Ranking nanobody variants against the PH domain of rat Rho guanine nucleotide exchange factor 9

The target is the pleckstrin homology (PH) domain of Rho guanine nucleotide exchange factor 9 from Rattus norvegicus. The site lies mostly on its beta strands, where aromatic and aliphatic side chains sit alongside charged ones. The binder is a 126-residue nanobody (VHH).

Target sequence: ELIYTGEMAWIYQPYGRNQQRVFFLFDHQMVLCKKDLIRRDILYYKGRIDMDKYEVIDIEDGRDDDFNVSMKNAFKLHNKETEEVHLFFAKKLEEKIRWLRAFREERK

Starting nanobody sequence: QVQLQESGGGLVQAGGSLRLSCAASGNIDDFLALGWYRQAPGKERELVASIVLFVITNYADSVKGRFTISRDNAKNTVYLQMNSLKPEDTAVYYCAAGEFILFSSRTPGASFMAYWGQGTQVTVSS

Structure prediction before any mutation:
């Protein structure tokens, strides 16, 4: 039931810092983990995103006024009720496309 | 401090079933790994079943198809349903919880389990 997994840069809310996380996308949820700094094969739990509460928004490359950063290979999750936002940056366009395809699969 | 307490062990005839429960004093939704281990006399403790990343289950080959691990967050409890029991399943069963997993295998390493129950005896007679 794991749909997709990968590592991305992540910013939570417009005020958050850029952080590297490993993401595991399942039906209805995405689990966020952090790699241990020394033992890179160890993952720590950092949270879960309830995918039923968020919409997926593709982002054109360029400047994003809300996050005050340059966007490259980016997309975001937006909570329709709370206006919470998770911003993601993939390393390559191909990876962004794979993530967007995976989210389409999760939405079915 | 999280405390884990197992229950449901006992004596059962071969072919029978038991359901083990593990009640936690802390919130099990805070743990990336939950699992059941067992130790027979004179043997090392071995993994029986685990849940990692809240949804990925792993089973020892010797119990696949017979045992099922599950969790109930509302009751703060982890279960092990044990069907088609064999004398070889006789052991003390321990519940364990941890905050880490190994990335490559997505399994709980025993050394990463921070909390353990005291164990419950399961005895399967011929």
């Amino acid at each position: 039931e794991l749909i997709y997994t990968g590592e991305m840069a992540w910013i939570y809310q417009p005020y958050g810092r850029n952080q590297q996380r490993v993401f595991f996308l399942f039906d209805h949820q995405m689990v966020l983990c952090k790699k241990d700094l020394i033992r890179r094969d160890i993952l720590y739990y950092k949270g879960r995103i309830d995918m039923d509460k968020y919409e997926v928004i593709d982002i054109e490359d360029g400047r994003d006024d809300d996050f005050n950063v340059s966007m490259k290979n980016a997309f975001k999750l937006h909570n329709k009720e709370t206006e919470e936002v998770h911003l993601f940056f993939a390393k390559k366009l191909e990876e962004k496309i794979r993530w967007l395809r995976a989210f389409r699969e999760e939405r079915k | 401090q999280v405390q884990l307490q197992e229950s449901g062990g006992g004596l059962v005839q071969a072919g029978g079933s038991l359901r083990l429960s593990c009640a936690a004093s802390g919130n099990i939704d805070d743990f990336l790994a939950l699992g059941w281990y067992r130790q027979a006399p004179g043997k090392e403790r071995e993994l029986v079943a685990s849940i990692v990343l809240f949804v990925i289950t792993n089973y020892a080959d010797s119990v696949k198809g017979r045992f099922t691990i599950s969790r109930d967050n509302a009751k703060n409890t982890v279960y092990l349903q044990m069907n088609s029991l064999k004398p070889e399943d006789t052991a003390v069963y321990y519940c364990a919880a941890g905050e880490f997993i190994l990335f490559s295998s997505r399994t709980p390493g025993a050394s990463f389990m921070a909390y353990w129950g005291q164990g419950t005896q399961v005895t399967v007679s011929s």

All complexes here are computer models, so the binding outcomes are predicted rather than measured. Numbering runs sequentially along each chain and follows no antibody scheme.

In the starting model, the nanobody's CDR1 loop meets target Cys33, Tyr45 and Arg48, and CDR2 covers the area around target Phe24, Phe26 and Val31. CDR3 runs alongside target residues Asp41 to Tyr45.

1. The variant p.Phe103Arg scores far above the start and becomes the best design so far. In CDR3, Phe103 rests against target Val22, Asp41 and Leu43, with a main-chain hydrogen bond to Asp41. Arginine keeps all of this, bonds further to Asp41 and reaches target Glu7 to form a salt bridge. Binder Ser104 also gains hydrogen bonding to Asp41, and binder Phe112 picks up target Arg39. Arginine probably suits this spot because its long stem preserves the packing while its tip pairs with the acid, apparently outweighing the like charge of target Lys35 nearby.

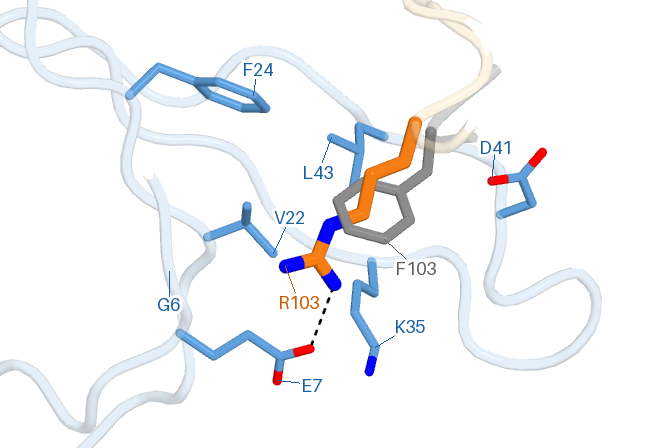
Close-up of p.Phe103Arg, with the old side chain in gray, the new one in orange and target residues, including Glu7, Val22, Lys35, Asp41 and Leu43, in blue. The close-ups each come from a single predicted structure, whose polar contacts are dashed; a bond that most other predictions lack is treated as absent in the text.

2. With p.Glu99Asn, the nanobody scores above the best design so far, and the replacement is kept. Either residue at this CDR3 position pairs its backbone with that of target Tyr45, but asparagine also lies snugly against the tyrosine. Elsewhere, binder Asp29 gains a backbone hydrogen bond to target Arg48, while binder Phe112 lets go of target Arg39. A compact, neutral amide seems to fit beside Tyr45 better than a longer acid.

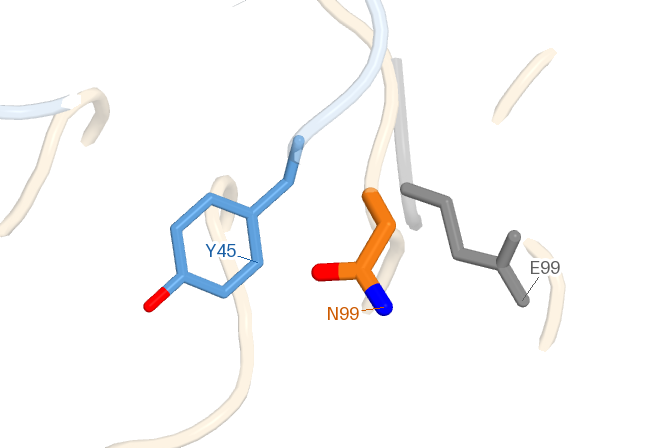
The replacement p.Glu99Asn beside target Tyr45.

3. In CDR2, p.Ile56Phe scores below the best design so far, so isoleucine stays. Ile56 sits against target Phe26, and phenylalanine holds that contact while also reaching target Leu2. However, binder Leu53 loses its contacts with target Phe26 and Val31. The larger ring may nudge the loop out of place, trading useful packing for a less valuable contact.

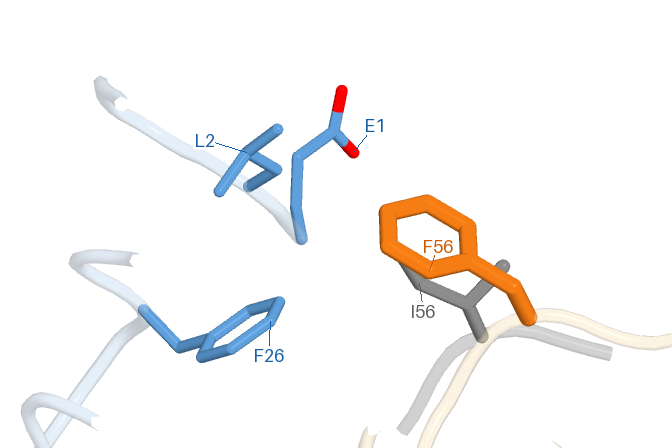
A view of p.Ile56Phe with target Glu1, Leu2 and Phe26.

4. The CDR1 replacement p.Asp29Glu scores about level with the best design so far and is not carried forward. Both acids make a salt bridge and a backbone hydrogen bond with target Arg48. The pairing appears flexible enough to absorb an extra methylene group without benefiting from it.

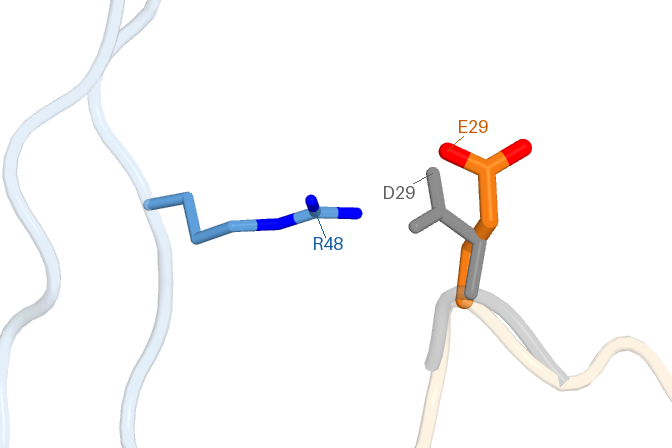
Target Arg48 and the binder replacement p.Asp29Glu.

5. For p.Asn99Tyr, the score is far below that of the best design so far. Asn99 offers backbone pairing and close contact with target Tyr45, whereas the tyrosine variant cannot be placed reliably on the target, so its contacts are unknown. A bulky ring might crowd a spot where the two backbones must approach closely.

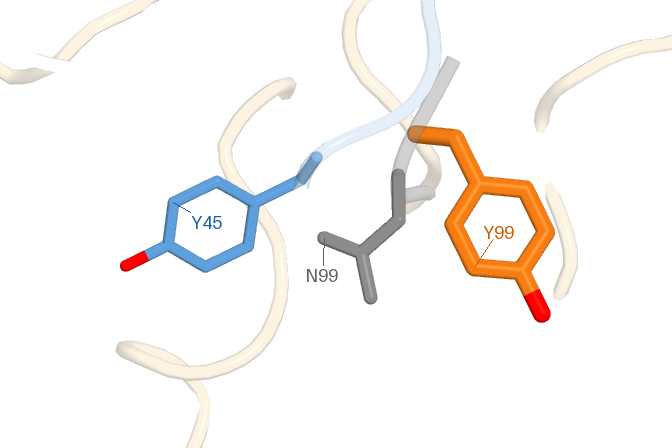
Close-up of p.Asn99Tyr near target Tyr45, with the variant laid onto the earlier design's pose.

6. Making p.Asp29Trp puts the score far below the best design so far. Binder position 29 gives up its salt bridge and hydrogen bond with target Arg48, and the indole settles against target Phe26 and Gln29. Binder Asp30 takes over the Arg48 salt bridge and engages target Tyr45. Meanwhile, binder Leu53 comes away from target Phe26 and Val31, and binder Phe54 from Tyr45. The new contacts apparently do not repay the disturbance to CDR1 and CDR2.

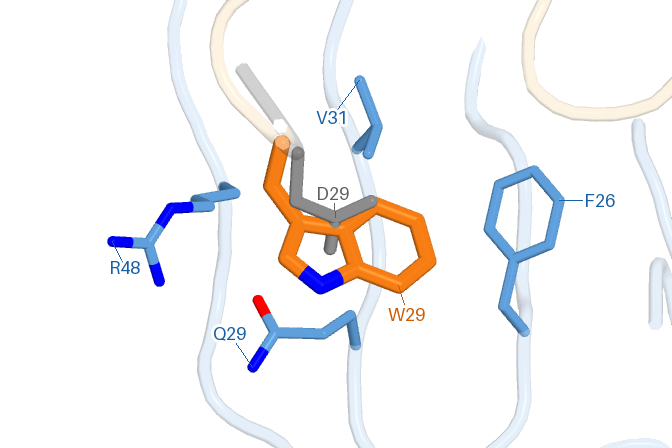
The replacement p.Asp29Trp among target Phe26, Gln29, Val31 and Arg48, with the old binder laid onto the new pose.

7. The variant p.Asn99Gly scores far below the best design so far. Glycine retains the main-chain hydrogen bond with target Tyr45 but has no side chain to lay against it. The losses spread: binder Asp29 loses its backbone bond to target Arg48, and binder Ile101 and Arg103 lose their packing against target Leu43 and Glu7, respectively. Added flexibility here plausibly loosens the neighboring stretch of CDR3.

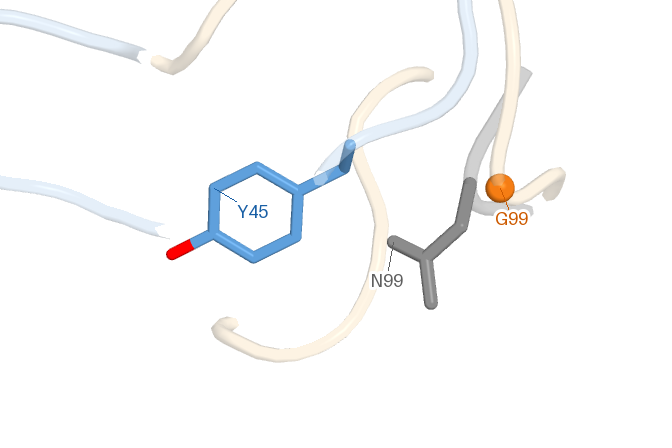
Target Tyr45 next to the site of p.Asn99Gly.

8. Further along CDR3, p.Phe112Trp scores below the best design so far. Both rings lean on target Ile42, and the contacts do not explain the drop. The larger aromatic gains no new partner, and Phe112 stays.

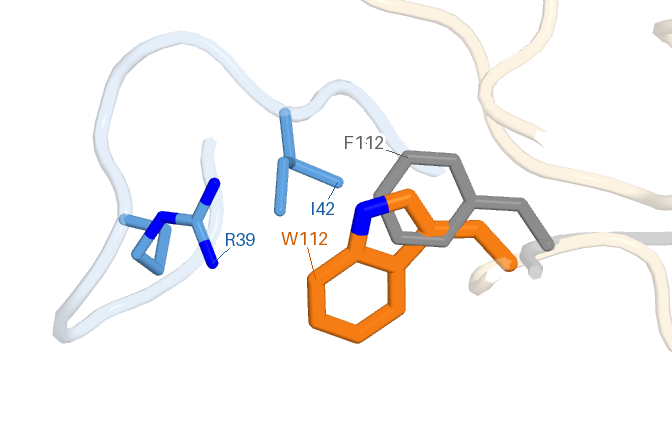
A view of p.Phe112Trp with target Arg39 and Ile42.

9. With p.Phe54Asp, the score lands far below the best design so far. The Phe54 ring in CDR2 nestles against target Val31, Tyr45 and Arg48, while the aspartate variant yields no dependable binding geometry. An acid near Arg48 may look attractive on paper, but the surroundings are largely nonpolar. Removing the ring and partly burying a charge would probably cost more than an ion pair could return.

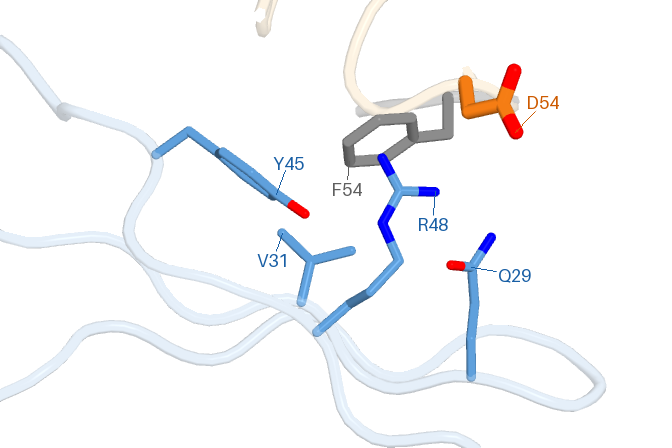
Close-up of p.Phe54Asp with target Gln29, Val31, Tyr45 and Arg48.

10. At the adjacent CDR2 position, p.Val55Ile scores roughly the same as the best design so far, and valine is retained. Each side chain contacts target Phe26. Both are beta-branched and hydrophobic, and the added carbon appears to be tolerated without finding anything more to do.

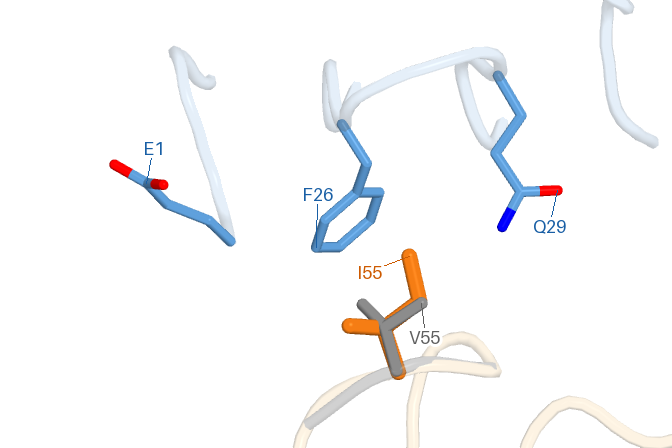
The replacement p.Val55Ile with target Glu1, Phe26 and Gln29.

11. The replacement p.Asn99Arg scores far below the best design so far. Where asparagine bonds to the backbone of target Tyr45 and fits against it, arginine only grazes target Leu43, Tyr44 and Tyr45. Binder Asp29 also loses its backbone bond to target Arg48, and binder Leu53 slips off target Val31. The long, charged side chain probably keeps CDR3 from seating against the strand.

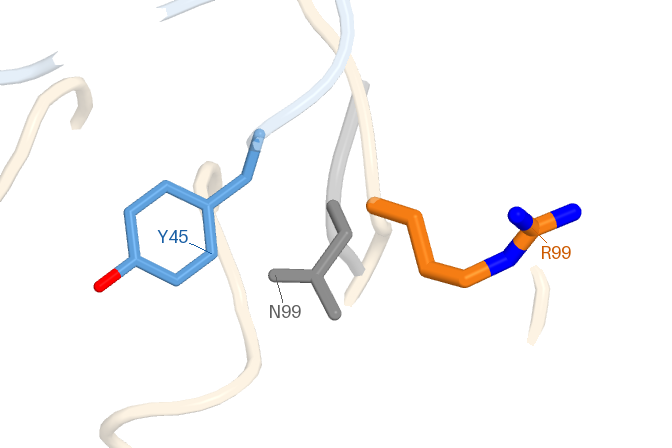
A view of p.Asn99Arg beside target Tyr45.

12. In CDR3, p.Ile101Pro scores far below the best design so far. Ile101 engages target Leu43 through both side-chain packing and a hydrogen bond between the backbones. The proline variant has no trustworthy modeled arrangement on the target. Proline lacks an amide hydrogen and restricts backbone angles, so disrupted strand pairing is a reasonable explanation.

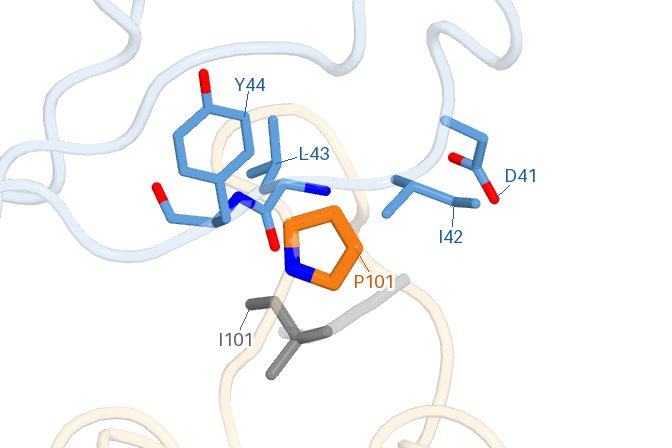
Close-up of p.Ile101Pro with target Asp41, Ile42, Leu43 and Tyr44, the variant being laid onto the earlier design's pose.

13. For p.Leu53Ser, the score falls far below the best design so far. Leu53 in CDR2 spans target Phe24, Phe26 and Val31, and with serine there the nanobody's placement becomes uncertain. A small hydroxyl side chain is presumably a poor cover for this greasy patch.

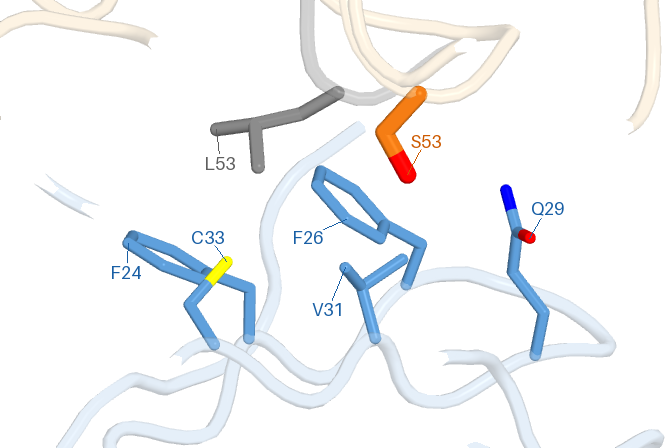
The replacement p.Leu53Ser among target residues including Phe24, Phe26 and Val31.

14. The variant p.Phe100Gly scores above the best design so far and takes its place. Phe100 in CDR3 lies against target Ile42 and Tyr44, whereas glycine makes only glancing contact with target Leu43 and Tyr44. The contacts alone do not explain the gain. Perhaps removing the ring relieves strain between binder Asn99 and Ile101, which both pair with the target's backbone.

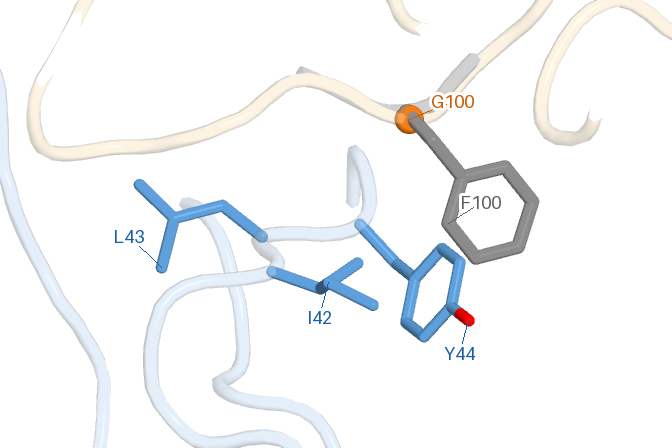
A view of p.Phe100Gly with target Ile42, Leu43 and Tyr44.

15. Repeated in the design that now carries Gly100, p.Ile101Pro scores far below the best design so far. Isoleucine still provides packing and backbone pairing with target Leu43, and proline again leaves the complex without a reliable model. A flexible neighbor does not seem to make up for proline's constraints.

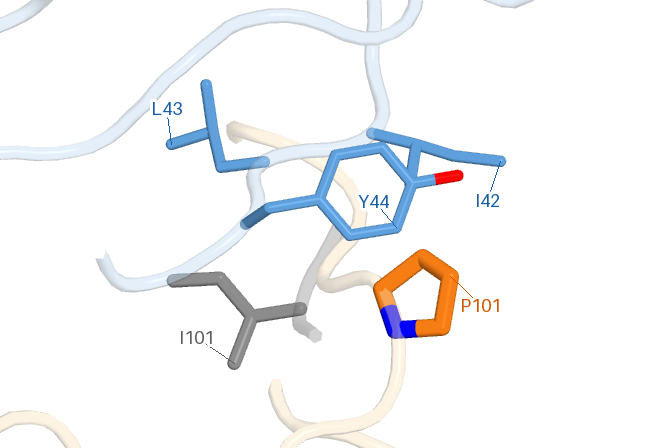
Target Ile42, Leu43 and Tyr44 around the replacement p.Ile101Pro.

16. Restoring the starting residue with p.Asn99Glu gives a score below the best design so far, so Asn99 stays. Glutamate keeps the backbone hydrogen bond with target Tyr45 but loses the packing against it. This mirrors variant 2 and suggests that the preference for asparagine holds with either phenylalanine or glycine at binder position 100.

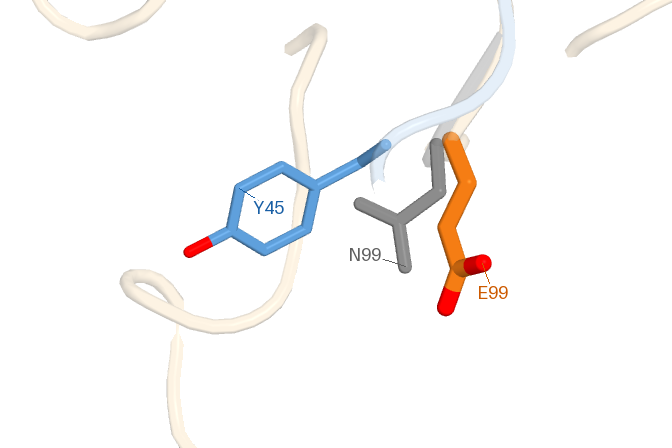
Close-up of p.Asn99Glu with target Tyr45.

The best design overall is variant 14, which carries p.Glu99Asn + p.Phe100Gly + p.Phe103Arg. It scores far above the start, and its interface is predicted with confidence.

Final nanobody sequence: QVQLQESGGGLVQAGGSLRLSCAASGNIDDFLALGWYRQAPGKERELVASIVLFVITNYADSVKGRFTISRDNAKNTVYLQMNSLKPEDTAVYYCAAGNGILRSSRTPGASFMAYWGQGTQVTVSS

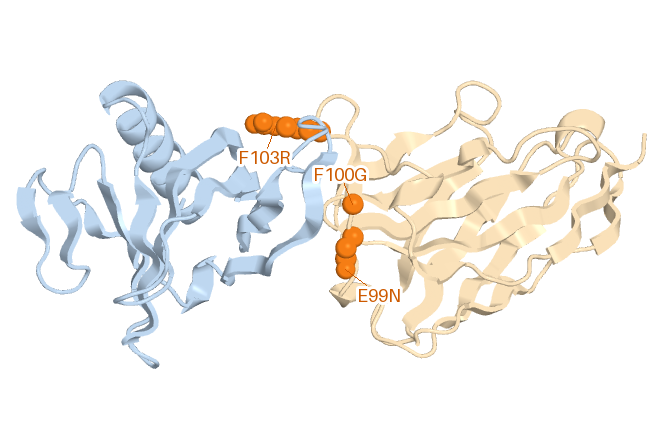
The whole final complex, with the target in pale blue, the binder in pale orange and the side chains that differ from the start as orange spheres.

Against this target, the predictions favor a CDR3 that pairs its backbone with target Asp41, Leu43 and Tyr45 through binder positions 103, 101 and 99. Arginine at 103 gives the largest predicted gain, combining nonpolar packing with a salt bridge to target Glu7. Isoleucine suits 101, and asparagine is the best of the residues tried at 99. Between them, glycine is preferred to phenylalanine at 100, despite touching less of the target.

They also favor a hydrophobic CDR2, with Leu53 and Phe54 covering target Phe24, Phe26, Val31 and Tyr45, and branched aliphatic residues at binder positions 55 and 56 against target Phe26. In CDR1, either acid at position 29 serves to meet target Arg48.

The choices to avoid, by these predictions, are proline at binder position 101, small polar or acidic residues in place of Leu53 and Phe54, and glycine, tyrosine or arginine at 99, where glutamate carries a milder penalty. Extra aromatic bulk at 29, 56 or 112 is also disfavored, even where it reaches new target residues.